# Substitutions in a minibinder against a Providencia helix-turn-helix domain

The binder covers a mostly helical surface of a helix-turn-helix domain from Providencia, where an exposed phenylalanine and a histidine lie among charged and polar side chains. Every structure and every effect on binding described here comes from a prediction model, and none is measured.

Target sequence: MKNSLISDLAASKLKELRVSHGYKIHDMAIKLNKSDQQLFRYEKGVNKIDLDTIINYLEVLKIDINHFFSELYSEIKRIENQSERNECYVDDCSQVELSH

Starting minibinder, 94 residues: MPKFEVTARLTRELSEKEAEEAIEEAFEFIEDNLEGAEVIRTVDGSLAEPISDPAEQKRNIKRLYRMHKDPKKFKGESVTLYYGDVNLTVRVIG

Backbone model:
Amino acid sequence: MKNSLISDLAASKLKELRVSHGYKIHDMAIKLNKSDQQLFRYEKGVNKIDLDTIINYLEVLKIDINHFFSELYSEIKRIENQSERNECYVDDCSQVELSH
Amino acid sequence: MPKFEVTARLTRELSEKEAEEAIEEAFEFIEDNLEGAEVIRTVDGSLAEPISDPAEQKRNIKRLYRMHKDPKKFKGESVTLYYGDVNLTVRVIG
């Protein structure tokens, strides 16, 4: 297992933001002082992206760091809630119905 | 739809598994840079000279961007750039 869902989600969102701001990957890699390979591996989730790189990425894009992390947190909680509800409906519904 | 031929060559000897992984990742990288185009992958088993100069890489990628933006103007032309231990020669073929 190479990367967590959280790191993969963050890196994917950063790539979306880069593309929407018109940055080619090489241009961003230069601004982050990373090789093309390093940045590509972060964006693909092959390497786990570190906090300093995320912050620098957002600063290059001039994106509000608080907003980015707030949206990331909300998406993570939405995914967790869907997973918990799905497990609950399969397992807990069986237990709850038997309890009634 | 524009067509590119991308030829991958290693710049050093790697085990068979390491080579397969390095080449696959290099193709994924270049295909991401050529979004919206058909890419024909070719592997050349001979070793290539590494490109170590970052300024050369920057010029070559800039040329790649022009080729991708207006392929008709660059038909038959090519550029070579690097990704890790892989040289990628990109040629406009359609």

At the start, binder helix 1 sets E25, E28, F29 and D32 around target F40, joined by Y83 from strand 3. Binder helix 2 brings Q57, I61 and Y65 to target D36, H26 and K24, respectively. Each mutant is built on and compared with the incumbent, the best design so far.

## 1. H68F

H68F underperforms the starting design by a wide margin in silico. Binder H68, in helix 2, only grazes target K24, yet with phenylalanine there the binder cannot be placed reliably. So faint a contact does not explain so large a loss.

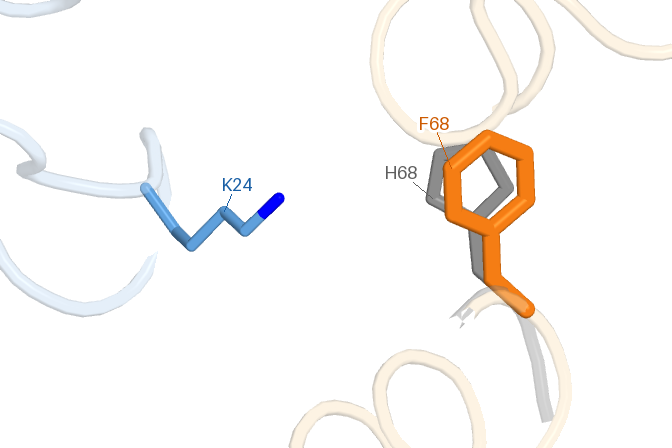
H68F overlaid on the earlier pose, with the old side chain gray, the new one orange and target K24 blue. Dashes in these pictures mark polar contacts in a single prediction; only those that persist from model to model count as bonds in the text.

## 2. Y65Q

Y65Q, also in helix 2, underperforms in silico. The binder's tyrosine rests against target K24, whereas the glutamine mutant has no dependable docking arrangement. An aromatic ring offers a broad face to the hydrocarbon stem of a lysine, which glutamine probably cannot match.

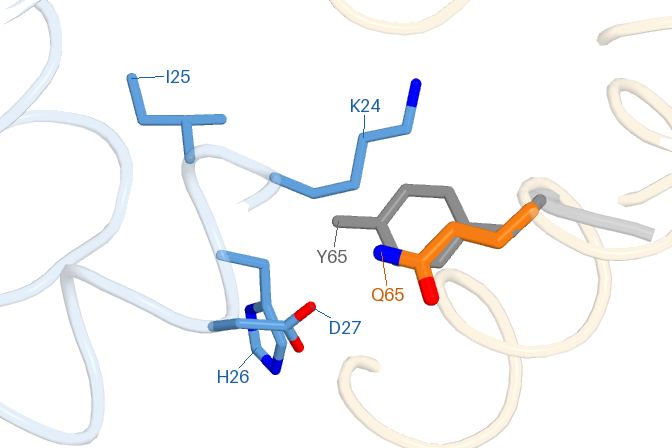
Y65Q beside target K24, I25, H26 and D27.

## 3. G84T

With G84T, the design underperforms the incumbent in silico. Binder G84 sits in a loop at the fringe of target Q37, and the mutant complex is too uncertain to read. The loop may depend on glycine's small size or backbone freedom.

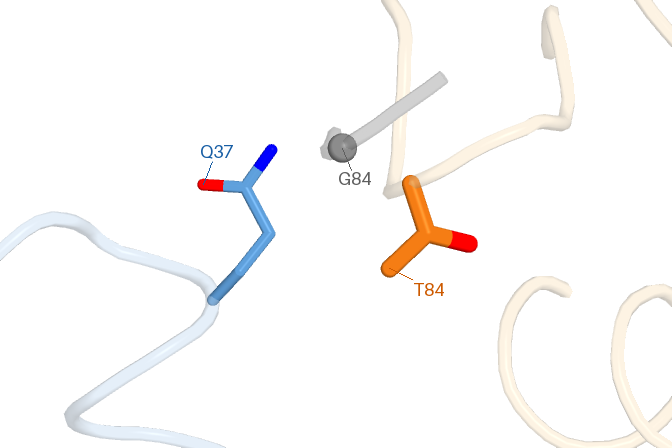
G84T near target Q37.

## 4. G84L

G84L underperforms in silico as well. Leucine reaches target Q37 and R41, and the backbone of binder Y82 gains a hydrogen bond to Q37. However, binder E25 leaves target F40, and binder Q57 loses its hydrogen bond to target D36. A side chain at position 84 seems to disturb the wider fit, consistent with the threonine result.

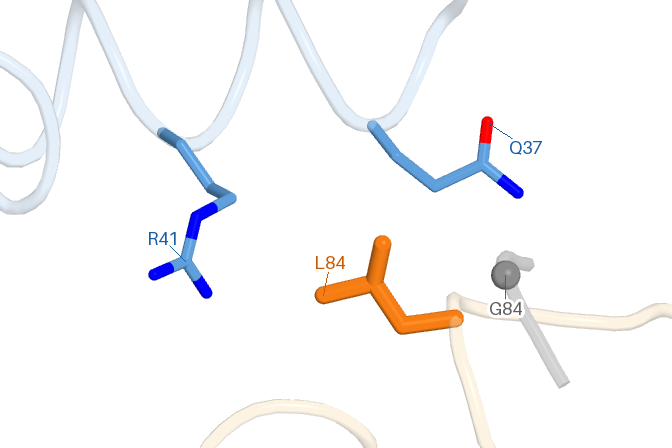
G84L with target Q37 and R41.

## 5. Q57S and G84T

Together, Q57S and G84T underperform in silico. Binder Q57 in helix 2 hydrogen-bonds to target D36, a distance serine may not span, but the mutant gives no trustworthy structure to check. Since the loop substitution G84T is unfavorable alone, the effect of Q57S remains open.

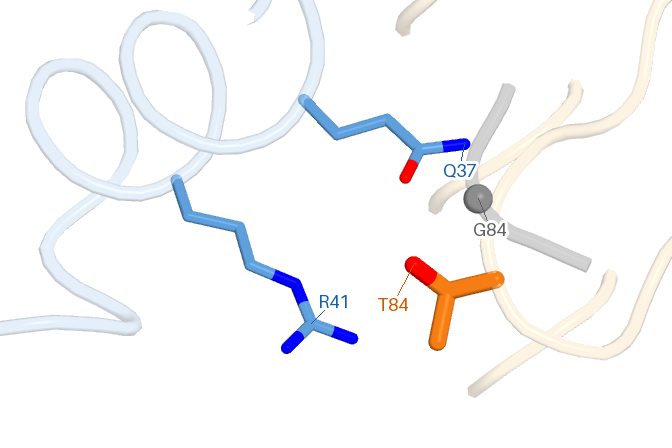
G84T in the double mutant, with target Q37 and R41.

## 6. I61F

I61F outperforms the starting design by a large margin in silico. In helix 2, isoleucine meets target H26, while phenylalanine spans both H26 and D36. Binder F29 also gains contact with target I25, and binder Y83 with target D36. The larger, flat side chain plausibly fills a gap and helps seat its neighbors. This mutant becomes the incumbent.

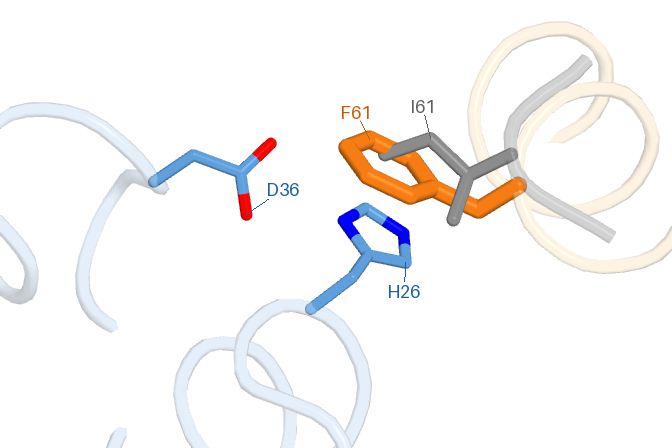
I61F with target H26 and D36.

## 7. Y82A

Y82A outperforms the new incumbent in silico and is kept. Tyrosine and alanine alike make only glancing contact with target D36 from strand 3. Elsewhere, binder Y65 settles against target H26, and the hydrogen bond from binder Q57 to target D36 drops out. Removing bulk may let helix 2 adjust, though the local contacts do not explain the gain.

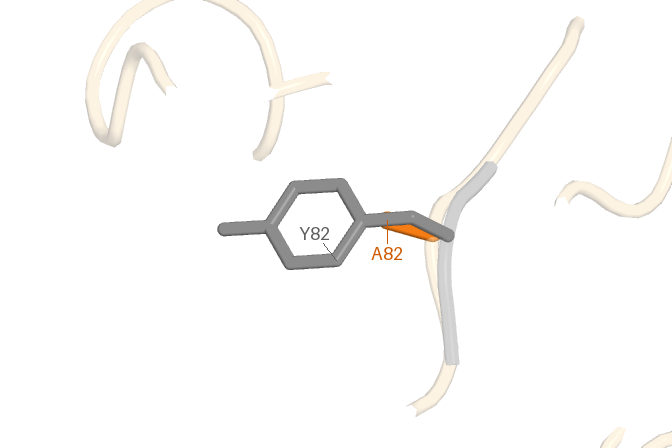
Y82A, with no target residue near enough to draw.

## 8. N33S and K58D

The pair N33S and K58D outperforms in silico, and both are carried forward. Binder position 33 in helix 1 stays at the edge of target I25. In helix 2, D58 keeps the lysine's contact with target I30 and adds a hydrogen bond to target H26, although it lies near the like-charged target D27.

Binder K62 gains a salt bridge to D27, while binder Y83 loses contact with target D36. The new polar pairings may outweigh the repulsion, but neither substitution is tested alone.

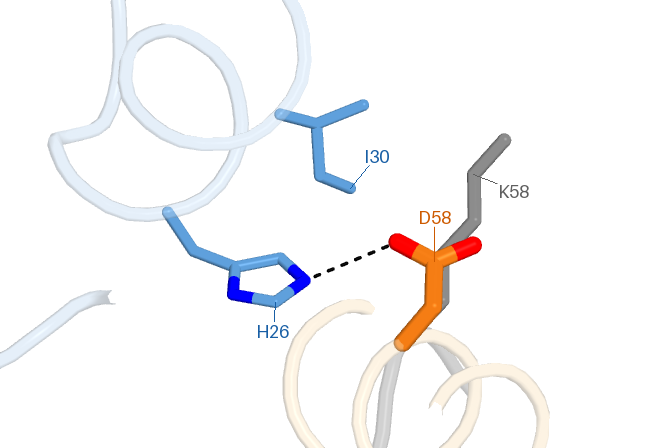
K58D beside target H26 and I30.

## 9. E25K and D58N

Combining E25K with D58N gives a mutant that underperforms severely in silico. In the incumbent, binder E25 lies against target F40 and forms a salt bridge with target R41, while binder D58 hydrogen-bonds to target H26. The mutant finds no convincing placement. Repulsion between the new lysine and R41 is a reasonable suspect, but it cannot be separated from the effect of D58N.

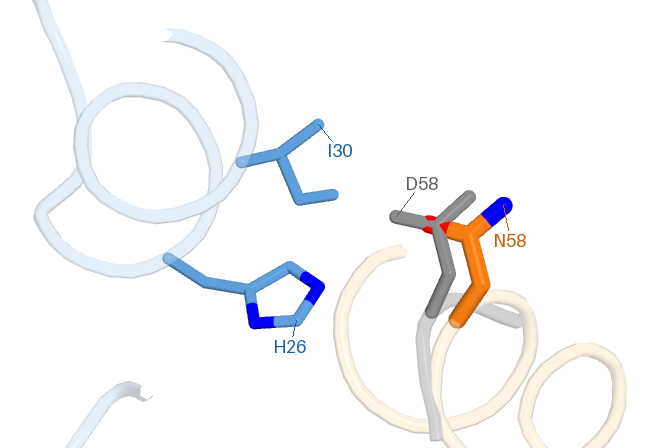
D58N overlaid on the earlier pose, with target H26 and I30.

## 10. F29Y

In silico, F29Y underperforms the incumbent. This helix 1 ring retains its contacts with target I25, D36 and F40, and the added hydroxyl hydrogen-bonds to D36. Binder Y65, however, loses both its packing against target H26 and its hydrogen bond to that residue's backbone. Accommodating the hydroxyl appears to cost more at helix 2 than it returns locally.

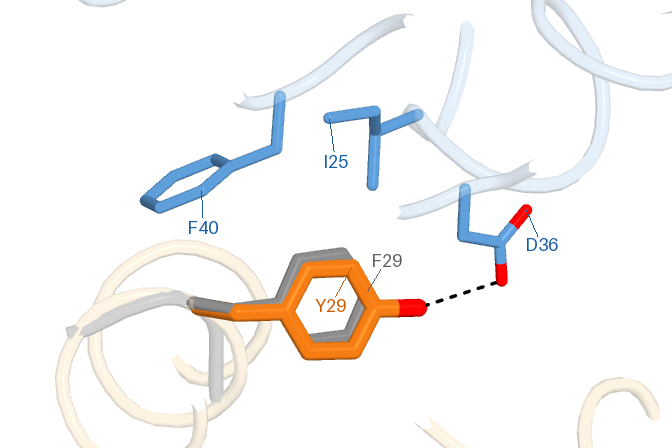
F29Y among target I25, D36 and F40.

## 11. E25P

The E25P mutant underperforms in silico. Glutamate provides packing against target F40 and R41 and a salt bridge to the arginine, whereas proline merely brushes F40. Proline also lacks the backbone amide hydrogen used in helical bonding, so strain in helix 1 may add to the loss of the charge pair.

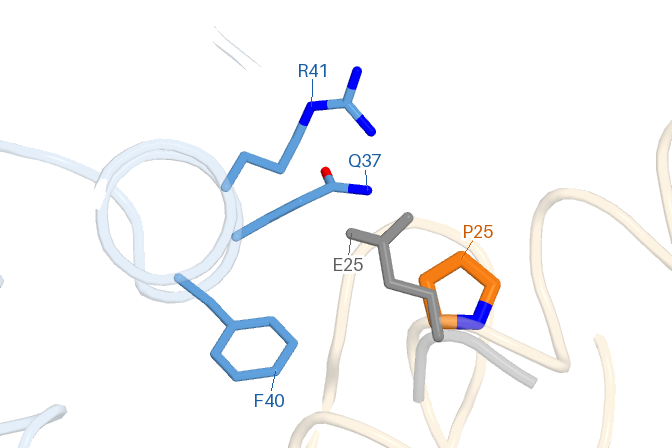
E25P with target Q37, F40 and R41.

## 12. P2K and D58K

P2K with D58K performs on a par with the incumbent in silico and is not adopted. Binder position 2, in a loop, has no lasting target contact either way. Restoring K58 keeps the contact with target I30 but removes the hydrogen bond to target H26. The bridge from binder K62 to target D27 also goes, while binder Y83 regains target D36. The tie suggests that aspartate is not essential here and cautions against crediting it for mutant 8.

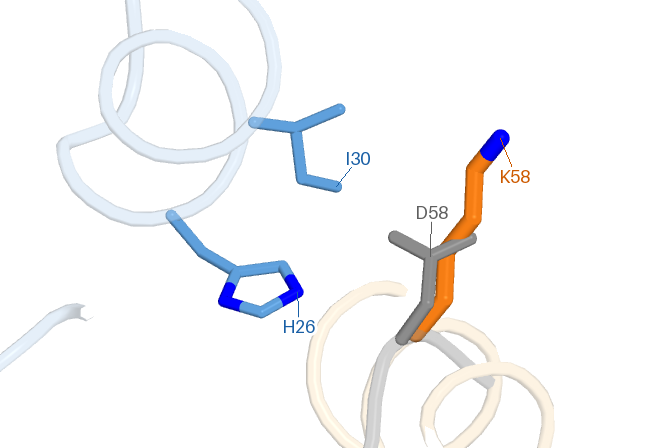
D58K beside target H26 and I30.

## 13. E28R

E28R underperforms heavily in silico. In the incumbent, binder E28 leans on target F40 from helix 1 and forms a salt bridge with target K44. Arginine would set one positive charge against another, a likely reason that no reliable complex emerges.

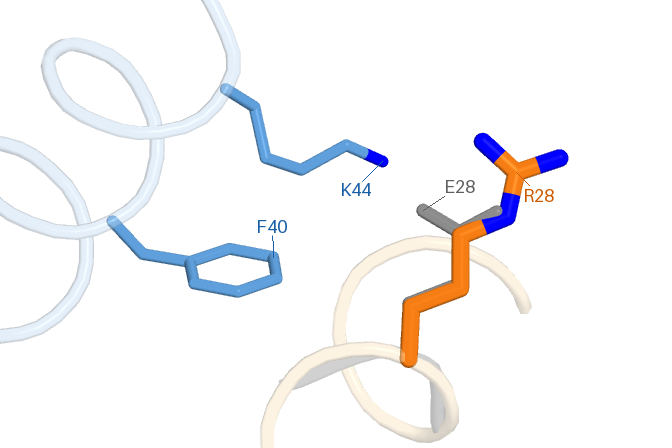
E28R overlaid on the earlier pose, with target F40 and K44.

## 14. F61K and Y65H

With F61K and Y65H, the design greatly underperforms in silico. Binder F61 and Y65 together cover target K24, H26 and D36, and the tyrosine hydrogen-bonds to the H26 backbone. The mutant's position on the target is unresolved. A flexible cation and a smaller ring probably cannot reproduce that aromatic surface, though their separate costs are unknown.

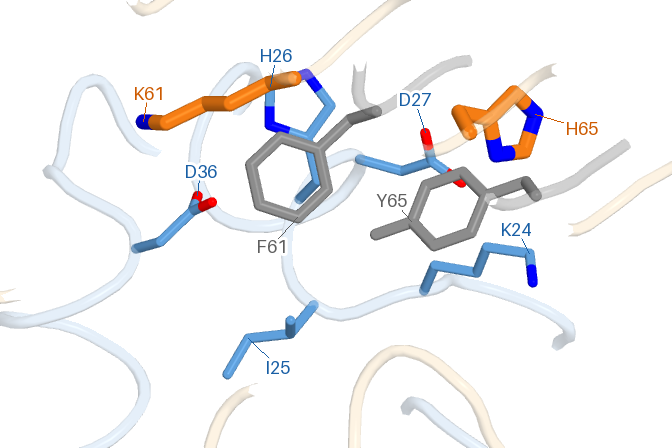
F61K and Y65H with target K24, I25, H26, D27 and D36.

## 15. F61Y and Y65W

F61Y plus Y65W underperforms in silico. Binder Y61 keeps target H26 but loses target D36. Binder W65 covers target K24, H26 and now D27, but lacks the hydrogen bond to the H26 backbone, and the salt bridge from binder K62 to D27 disappears. Aromatic character alone seems insufficient, with ring size and hydroxyl placement likely to matter too.

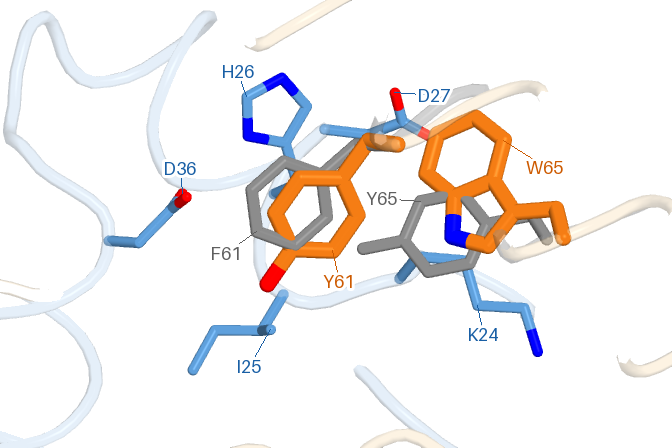
F61Y and Y65W with target K24, I25, H26, D27 and D36.

## 16. D32Q

D32Q, in helix 1, underperforms the incumbent in silico. Contact with target F40 survives, but the salt bridge to target K15 becomes a hydrogen bond from a neutral amide, and binder Y65 no longer packs against target H26. The negative charge itself appears useful opposite this lysine.

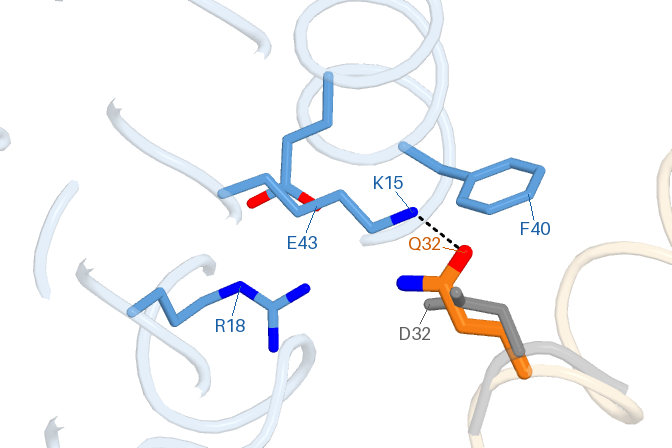
D32Q with target K15, R18, F40 and E43.

## 17. Q57K

Q57K roughly matches the incumbent in silico, so glutamine stays. The hydrogen bond from binder Q57 to target D36, absent in mutant 7, is seen in the current incumbent. Lysine gives it up and only skims target H26, which suggests that this bond contributes little.

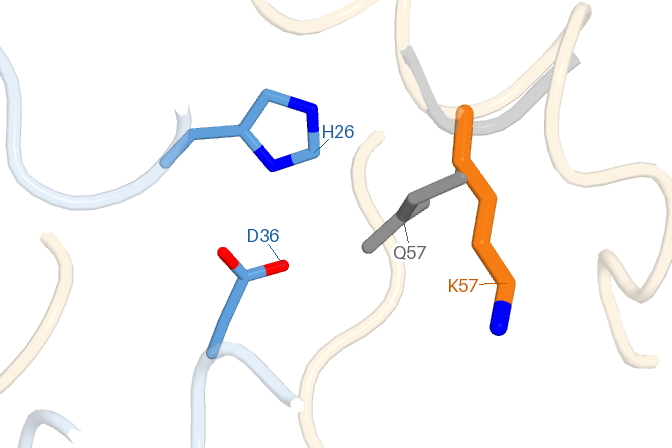
Q57K near target H26 and D36.

## 18. F61Q

F61Q underperforms sharply in silico. Glutamine still contacts target H26 and D36 and adds hydrogen bonds to target D36 and Q37, while binder Y65 gains packing and a hydrogen bond with target D27. In helix 1, however, binder E25 loses its packing against target F40 and R41, and binder F29 trades target I25 for Q37. The phenyl ring seems to hold the binder in an orientation whose loss extra hydrogen bonds cannot offset.

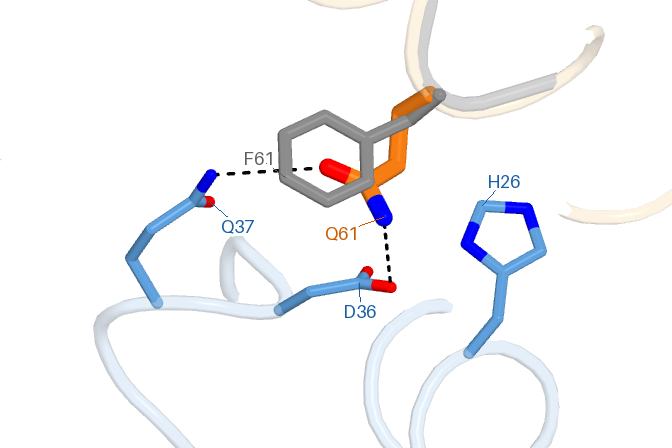
F61Q, with the old binder overlaid on the new pose beside target H26, D36 and Q37.

## The resulting design

The best design overall is mutant 8, which carries N33S, K58D, I61F and Y82A. It far outperforms the start in silico, and its interface is predicted with confidence.

Final sequence: MPKFEVTARLTRELSEKEAEEAIEEAFEFIEDSLEGAEVIRTVDGSLAEPISDPAEQDRNFKRLYRMHKDPKKFKGESVTLAYGDVNLTVRVIG

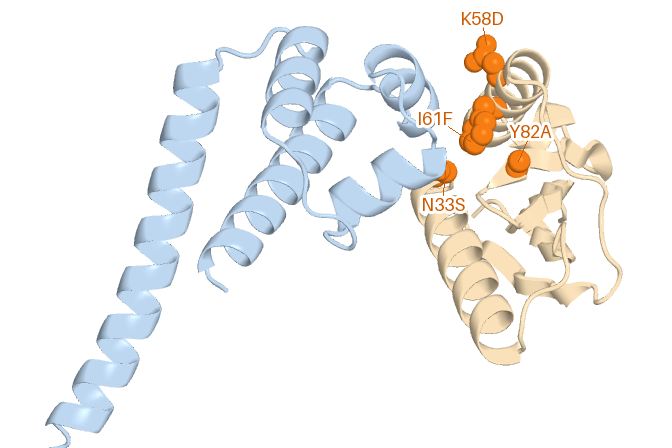
The final complex, with the target pale blue, the binder pale orange and side chains that differ from the start as orange spheres.

## What this target wants from a binder

Around target F40, the predictions favor an acidic helix with a nonpolar ring at its center. Binder E25, E28 and D32 all touch F40 while pairing with target R41, K44 and K15, respectively. Binder F29 and Y83 complete the patch, with phenylalanine preferred over tyrosine at 29.

Around target H26, they favor two particular aromatics: phenylalanine at binder position 61, spanning target H26 and D36, and tyrosine at 65, lying along target K24 and bonding to the H26 backbone. Binder D58 and K62 add polar contacts at the rim, although positions 57 and 58 both appear to tolerate lysine. Small residues are preferred on either side of binder Y83, with alanine at 82 and glycine at 84.

The predictions argue against neutralizing or reversing the helix 1 acids, putting polar side chains at binder position 61, replacing Y65, or placing phenylalanine at 68. They also disfavor a new hydrogen bond that comes at the expense of established packing, so each substitution is best judged across the whole interface.